# Loop Substitutions in a Nanobody Designed Against an ABM Domain-Containing Protein

The target was an ABM domain-containing protein from Roseobacteraceae: MKDIVAKTEPITIVVQFQTKPGQQDHAKEVVNRILRDVLAEEGNVNVQMFQDPDDPTKFLFIETFVSKAAETAHTQTPHMQRFYQEIAEPLDGESTLAYWRPYGLFEGAGARTVDFDLPN

The starting binder was a nanobody, numbered sequentially along its chain: QVQLAESGGGLVQPGGSLRLSCSASGGIDIFLYVGWYRQAPGKQRELVASITNSDPPKTNYADSVKGRFTISRDNVEKRVYLEMNNLKPEDTAVYYCNAGILHAEYWGQGTQVTVSS

This is the structural model for those sequences.
Amino acid sequence: MKDIVAKTEPITIVVQFQTKPGQQDHAKEVVNRILRDVLAEEGNVNVQMFQDPDDPTKFLFIETFVSKAAETAHTQTPHMQRFYQEIAEPLDGESTLAYWRPYGLFEGAGARTVDFDLPN
Amino acid sequence: QVQLAESGGGLVQPGGSLRLSCSASGGIDIFLYVGWYRQAPGKQRELVASITNSDPPKTNYADSVKGRFTISRDNVEKRVYLEMNNLKPEDTAVYYCNAGILHAEYWGQGTQVTVSS
């Protein structure tokens, strides 16, 4: 039996956004409320979250999904719909979105020495 | 489910004016950007105008509509408008509202604008 090449190629999105001045902790709280549900999505491969070291209002999220369809489904989940409603207040109107093809995703030896706790 | 709704389309003579309006279930004001696109028969959909939800808002216009069209946001009515003045036959198209926040993007069903003498 020959497999037809699936249209389920993994995809990575790179999202940059900025909060209103003084709203960065509010934005983090909004993100924290949905992070466990996002990681539990069947189509989620990886989430990486970054904050600019010189401007605390600037954020970069890198998210990898098993397919473009999985990324679309993610935006339609109930937890993401709540997130879009809640995050609008702390956000400034600037953001960018780019799509990348993941070429590799690996952890190095030092990963065992860095701990990022999931919020309760 | 977020739904965008356009209104204000219609038939108008050349040189006339129309105002398109876009609203969203849950409020258009949550989106980081709102744009108007248009598609004429047999042509690709093109950006007409866009506006961000920043302060001050940033606007962008296609060269073909600069000086004639104005995009604006009304925070009280929670609507985004496209004021179209000095309309020409080449402005005839279906006009679509597009809105997004981060990686989420939504489209309306479209409203027909016909400019005909």

All structures and outcomes reported here were computed, and none was measured.

## The three CDR loops

The first mutant carried two CDR1 changes, G26L and I30M. The starting design could not be placed reliably on the target, so neither Gly26 nor Ile30 had identifiable partners. Predicted affinity was essentially flat, and the starting design remained the incumbent, the best design so far and the basis for the next mutant. The mutant's placement was also uncertain, leaving no contacts to interpret.

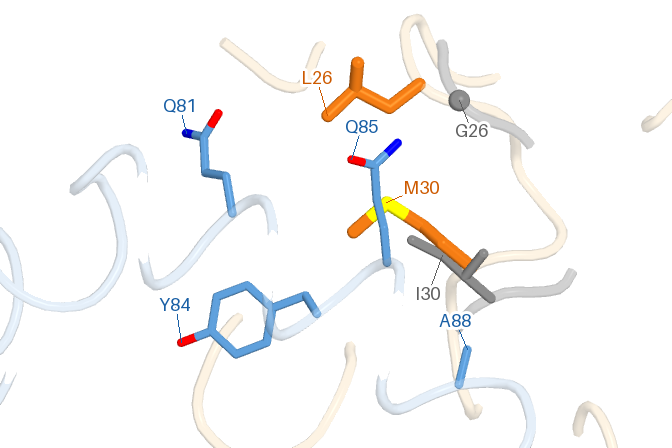
The I30M and G26L changes, with old side chains in gray, new ones in orange, and target Gln81, Tyr84, Gln85 and Ala88 in blue. In every panel, a dashed line is a polar contact in that particular model; the text counts only contacts that most of the models share.

The next mutant paired T52K in CDR2 with A104V in CDR3, again at positions without known partners. Of the two designs, the incumbent was the better predicted binder. The mutant had no dependable pose, and the loss could not be assigned to either the added charge or the added bulk.

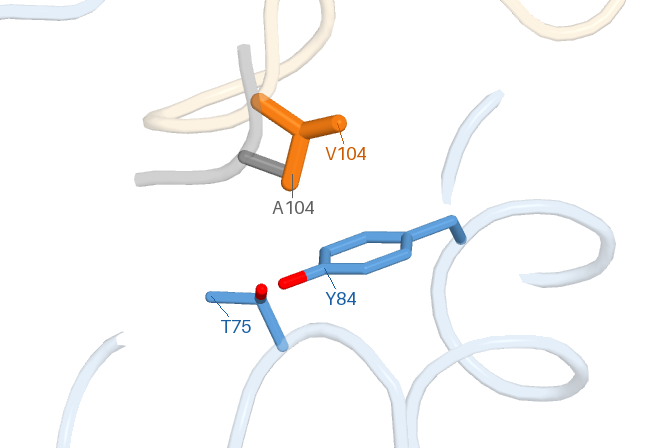
The A104V change, shown with target Thr75 and Tyr84.

I101T replaced the binder's Ile101 in CDR3, whose contacts were likewise undefined, with a smaller, polar residue. Bearing this change, the nanobody was predicted to bind less strongly. No reliable pose emerged, so the loss of useful hydrophobic surface was only a possible explanation.

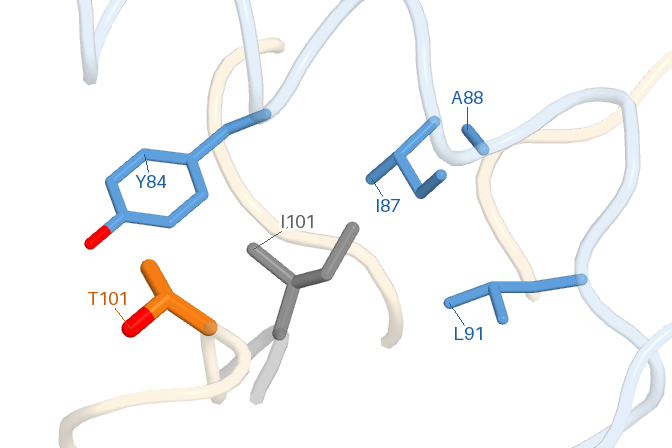
The I101T change, shown with target Tyr84, Ile87, Ala88 and Leu91.

L102F and Y106T added an aromatic ring at one CDR3 position and removed one from another, neither with assigned contacts. This mutant was expected to lose affinity and was set aside. Its position on the target remained unresolved, and the two effects could not be separated.

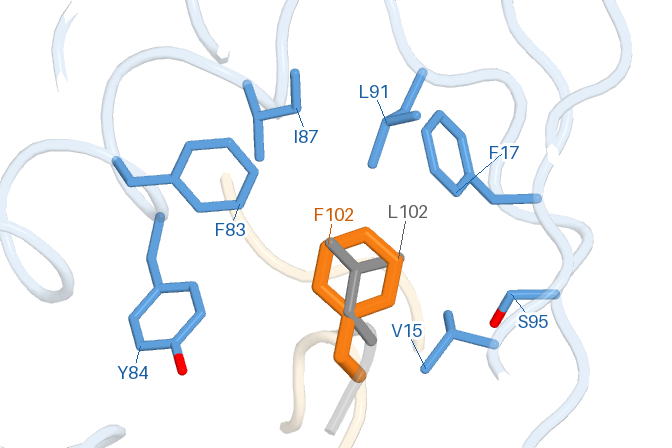
The L102F change among target Val15, Phe17, Phe83, Tyr84, Ile87, Leu91 and Ser95.

L32Y exchanged Leu32 of CDR1, also without defined partners, for a larger aromatic residue. Predicted affinity went up, and the mutant became the incumbent. The complex could now be modelled with confidence, with the binder's Tyr32 lying against Gly93 and Glu94 in a target loop. Glycine leaves the backbone accessible, and a flat ring plausibly covered that surface better than a branched leucine.

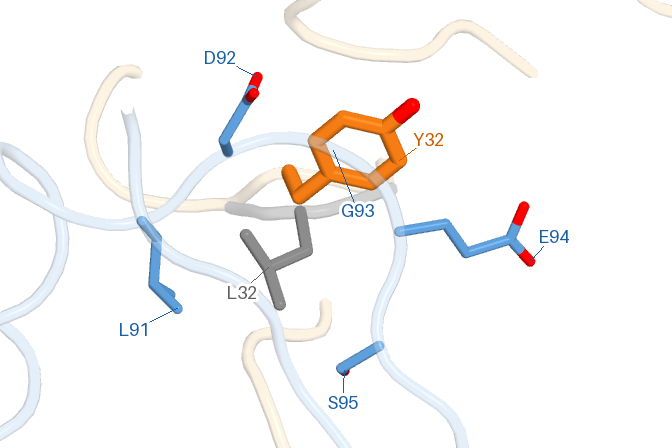
The L32Y change beside target Leu91, Asp92, Gly93, Glu94 and Ser95.

On this new background, Y33R altered the neighboring CDR1 residue, Tyr33, which had made no consistent contact with the target. Between mutant and incumbent, the prediction favored the mutant, and the change was carried forward. Arg33 formed a salt bridge with target Glu94. That pairing apparently outweighed losses elsewhere: binder Val2 and Ile30 no longer rested on target Gln81 and Tyr84, respectively, and binder Tyr106 gave up a hydrogen bond to the backbone of target Thr75.

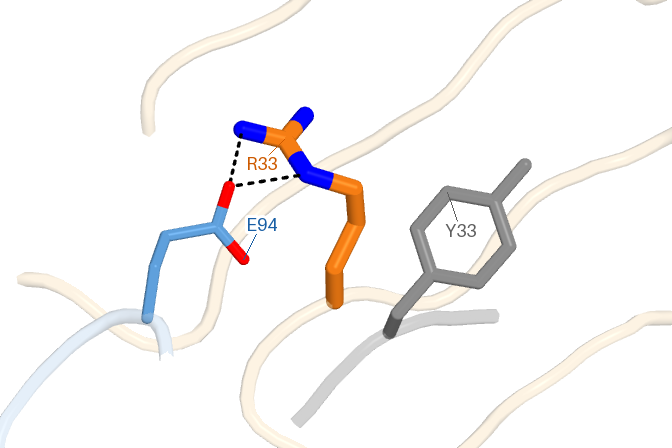
The Y33R change, shown with target Glu94.

## CDR3 and CDR1 around target Tyr84 and Glu94

A104P placed a proline in CDR3, where Ala104 had sat against Tyr84 of a target helix. With this substitution, the nanobody was predicted to bind far less strongly. It no longer had a reliable pose. Proline restricts the backbone and lacks an amide hydrogen, so it may have disturbed the loop's binding conformation.

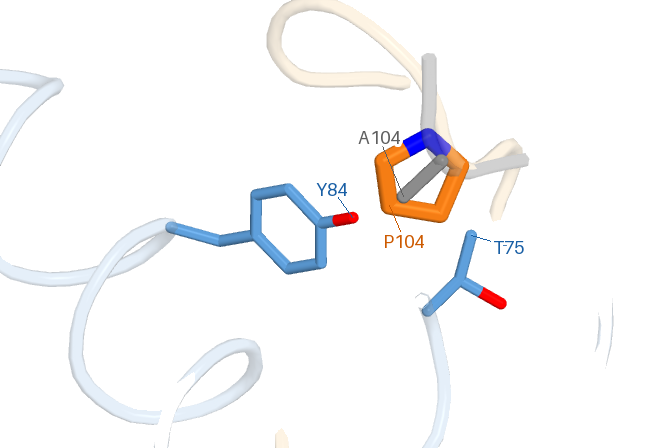
The A104P change, shown with target Thr75 and Tyr84.

L102N and A104Q introduced polar amides into CDR3. The binder's Leu102 had nestled among target Val15, Phe17, Phe83 and Leu91, while its Ala104 met target Tyr84. The mutant was expected to suffer a large loss of affinity. It could not be positioned with confidence. Asparagine would be a poor match for such a hydrophobic patch, although the longer side chain at 104 could also have contributed.

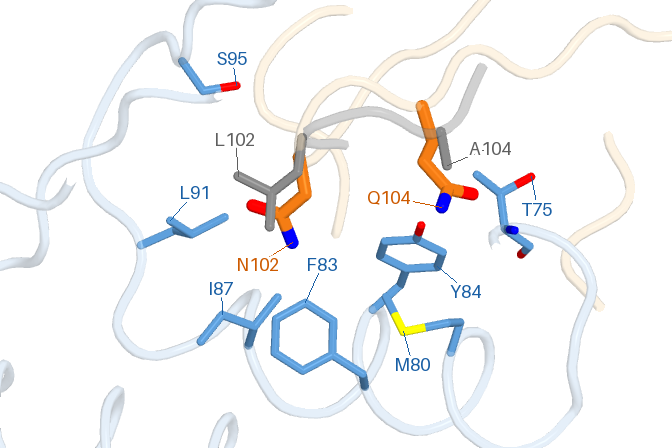
The L102N and A104Q changes, laid onto the incumbent's pose, with target Thr75, Met80, Phe83, Tyr84, Ile87, Leu91 and Ser95.

R33S and A104D together replaced the arginine paired with target Glu94 and the alanine touching target Tyr84. Predicted affinity went sharply down, and no trustworthy pose remained. Removing a positive charge near a glutamate and bringing a carboxylate against an aromatic ring were both plausible causes.

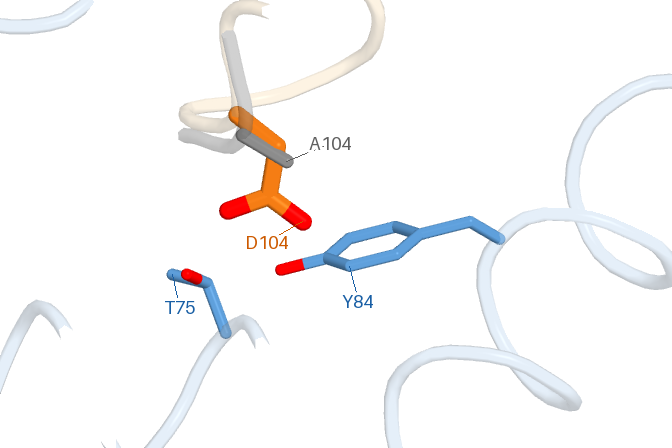
The A104D change, laid onto the incumbent's pose, with target Thr75 and Tyr84.

Y32N substituted a small amide for the CDR1 ring that covered target Gly93 and Glu94. Of the two designs, the incumbent was by far the better predicted binder. Asn32 did form hydrogen bonds to the backbone of target Gly93 and to Ser95, and binder Thr52 and His103 gained packing against target Glu94 and His74, respectively. However, the salt bridge from binder Arg33 disappeared. The ring may therefore have both supplied surface contact and helped to position its charged neighbor.

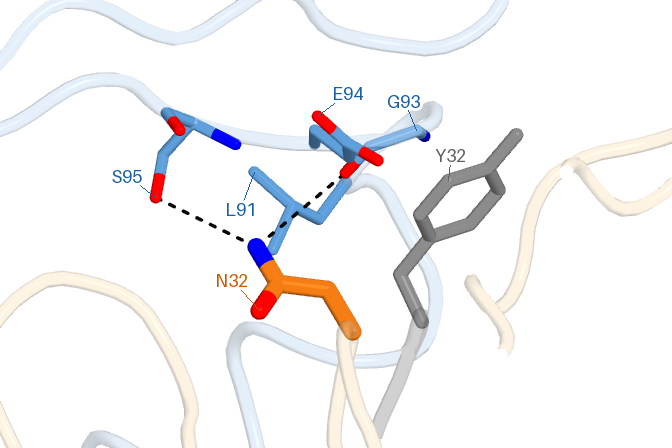
The Y32N change beside target Leu91, Gly93, Glu94 and Ser95.

The next mutant combined I30M in CDR1 with H103D in CDR3. Ile30 had touched target Ala88, whereas His103 had packed against target Ile13, Val15, Tyr84 and Leu97 and hydrogen-bonded to His74 and Tyr84. Bearing both changes, the nanobody was predicted to bind far more strongly, and it became the incumbent.

Met30 lay along target Tyr84 and Gln85, perhaps because its longer, flexible chain could follow the helix surface. Asp103 retained the packing with target Ile13 and Leu97 and the hydrogen bond to Tyr84, but sat near the similarly charged Glu71. The contacts at 103 did not explain the gain, and neither change could be credited alone.

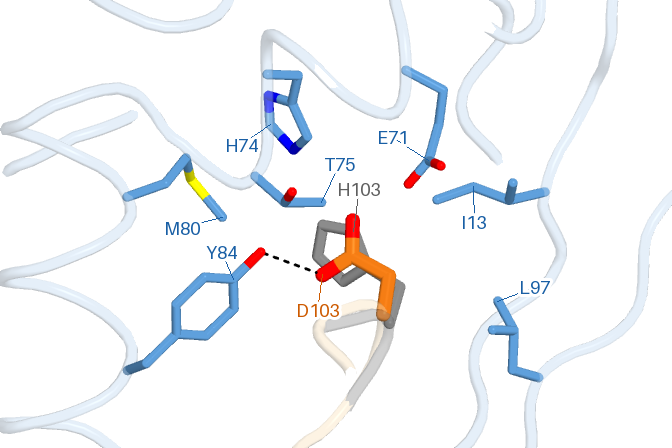
The H103D change among target Ile13, Glu71, His74, Thr75, Met80, Tyr84 and Leu97.

Y32T and G100R were then introduced together. The binder's Tyr32 still rested on target Gly93 and Glu94, and Gly100 in CDR3 had no persistent partner. The mutant was predicted to lose a great deal of affinity. Thr32 touched target Leu91 instead, and Arg100 found no stable contact. The result was consistent with a need for the ring at 32, although replacing a flexible glycine might also have strained CDR3.

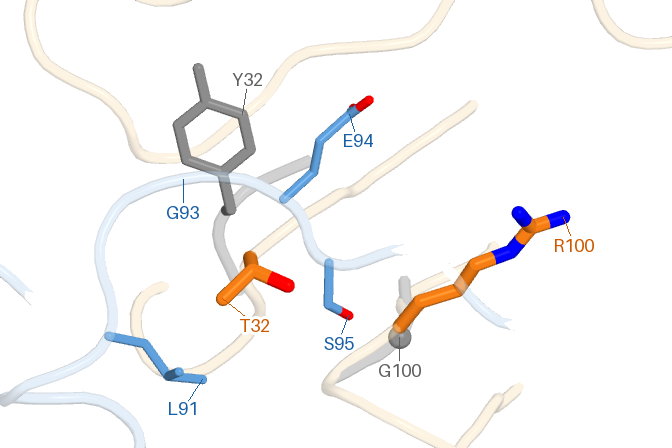
The Y32T and G100R changes, shown with target Leu91, Gly93, Glu94 and Ser95.

## The target's hydrophobic patch and adjoining helices

L102M and D103S changed adjacent CDR3 residues. Leu102 had occupied the patch formed by target Val15, Phe17, Phe83 and Leu91, while Asp103 had contacted target Ile13, Tyr84 and Leu97 near Glu71. Computed affinity fell steeply. Met102 exchanged target Leu91 for Tyr84 and added a backbone hydrogen bond to Ser95, whereas Ser103 kept only the hydrogen bond to Tyr84. Either an altered fit at 102 or the loss of packing against the target's strands at 103 could have been responsible.

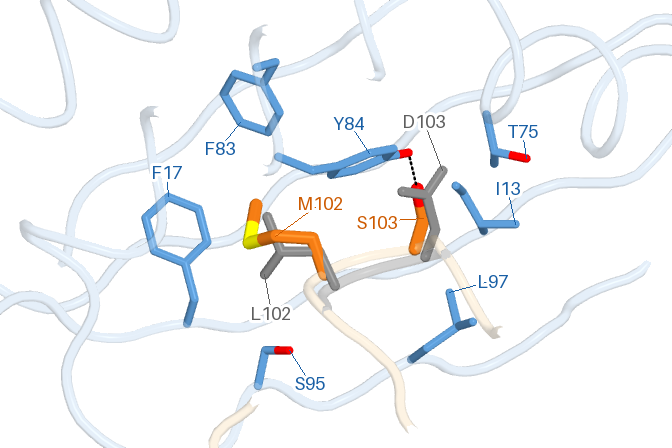
The L102M and D103S changes among target Ile13, Phe17, Thr75, Phe83, Tyr84, Ser95 and Leu97.

M30L put a branched side chain in place of the CDR1 methionine lying on target Tyr84 and Gln85. In predicted binding, the incumbent was much the stronger of the pair. Leu30 touched the same residues, but contacts shifted elsewhere. Binder Ile101 lost target Ala88, and Asp103 moved away from target Leu97 and Glu71. The backbones of binder Gly26 and Leu102 gained hydrogen bonds to target Gln85 and Ser95, respectively, and Leu102 also reached target Ile87. The local contacts did not account for the loss, though methionine's unbranched shape may have allowed CDR3 to seat better.

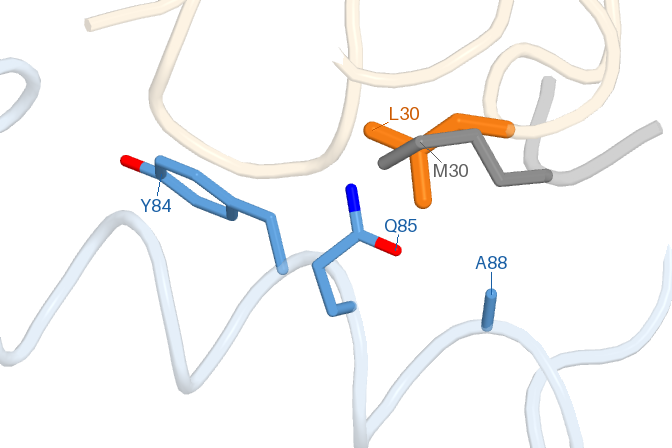
The M30L change beside target Tyr84, Gln85 and Ala88.

L102V shortened the CDR3 side chain that spanned target Val15, Phe17, Phe83 and Leu91. Carrying valine, the nanobody was modelled as binding far more weakly. Val102 retained only Phe83 from that patch, alongside a new backbone hydrogen bond to target Ser95. Binder Asp103 shifted from target Leu97 and Glu71 toward His74 and another acid, Glu63, while binder Met30 lost target Gln85 and Ala104 gained target Thr75. Valine was probably too short to reach the strand residues Val15 and Phe17.

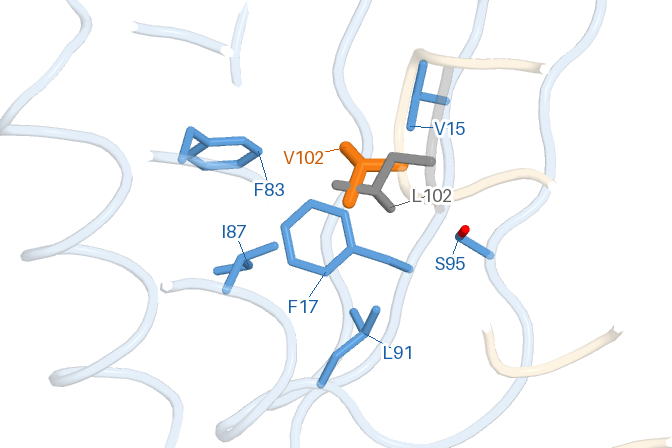
The L102V change among target Val15, Phe17, Phe83, Ile87, Leu91 and Ser95.

L102Q presented a longer, polar side chain to the same hydrophobic partners of Leu102. This mutant was expected to lose affinity by a wide margin. Gln102 hydrogen-bonded to target Ser95 but made none of leucine's packing contacts, and a new contact between binder Val2 and target Gln85 did not compensate. Together with the valine result, this suggested that the position required both reach and nonpolar character.

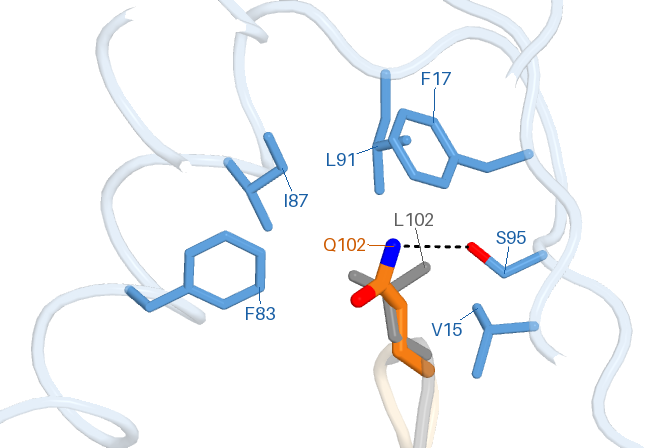
The L102Q change among target Val15, Phe17, Phe83, Ile87, Leu91 and Ser95.

D103K reversed the charge of the binder's Asp103, which had touched target Ile13 and Leu97 and hydrogen-bonded to Tyr84 while lying close to Glu71. Predicted affinity dropped sharply. Lys103 nevertheless formed a salt bridge with target Glu63, hydrogen-bonded to His74, and packed against Ile13, His74, Thr75, Tyr84 and Leu97. The hydrogen bond to Tyr84 was gone, however, and binder Leu102 lost target Val15. The long lysine may have made its contacts at the expense of its neighbor's fit.

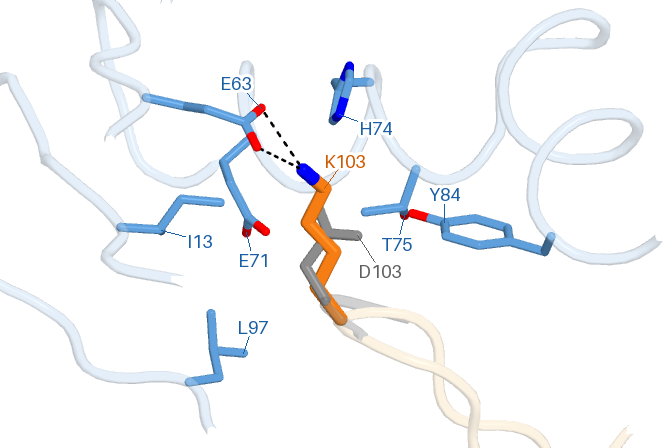
The D103K change among target Ile13, Glu63, Glu71, His74, Thr75, Tyr84 and Leu97.

G26L and Y106N altered Gly26 in CDR1, which had only grazed target Gln85, and Tyr106 in CDR3, which had hydrogen-bonded to target Gln81. Of the two designs, the incumbent was predicted to bind far better. Leu26 remained at the margin of Gln85, and Asn106 had no lasting partner. Binder Leu102 gained contacts with target Ile87 and Ser95, but Met30 lost target Gln85, and Asp103 moved from target Leu97 and Glu71 toward Glu63. Asparagine was probably too short to reach Gln81, although an effect of replacing glycine could not be excluded.

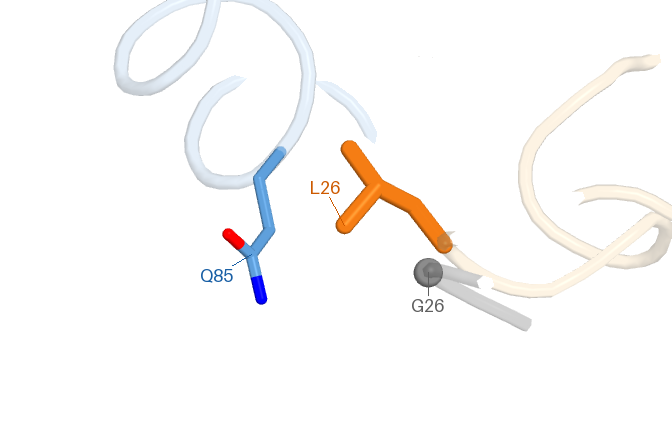
The G26L change, shown with target Gln85.

## The interface as a whole

The best design carried L32Y, Y33R, I30M and H103D. Its interface was modelled with confidence, and it was predicted to bind far better than the starting nanobody.

Its sequence was: QVQLAESGGGLVQPGGSLRLSCSASGGIDMFYRVGWYRQAPGKQRELVASITNSDPPKTNYADSVKGRFTISRDNVEKRVYLEMNNLKPEDTAVYYCNAGILDAEYWGQGTQVTVSS

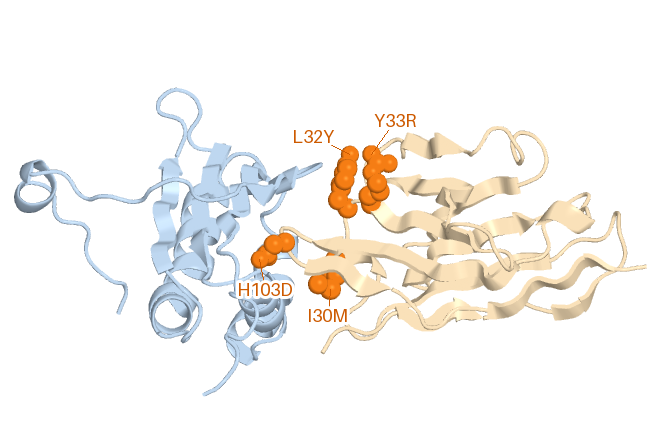
The final complex, with the target in pale blue, the binder in pale orange, and side chains that differ from the start as orange spheres.

The predictions favored a hydrophobic center in CDR3, with Leu102 against target Val15, Phe17, Phe83 and Leu91, and Ile101 against target Tyr84, Ala88 and Leu91. In CDR1, they favored an unbranched methionine at 30 along the target helix, an aromatic ring at 32 over target Gly93 and Glu94, and a positive arginine at 33 paired with Glu94. At the edge, the binder's Gln1, Val2 and Tyr106 met target Gln81. A compact aspartate at 103 hydrogen-bonding to target Tyr84, a small alanine at 104 and the tyrosine at 106 also appeared worth keeping, although much of that evidence came from paired changes.

The predictions disfavored shorter or polar residues at 101 and 102, small polar residues at 32, leucine at 30, lysine at 103 and proline at 104. Added hydrogen bonds or salt bridges did not improve predicted binding when they came at the cost of the binder's Leu102 packing or the hold of Tyr32 and Arg33 on the target loop.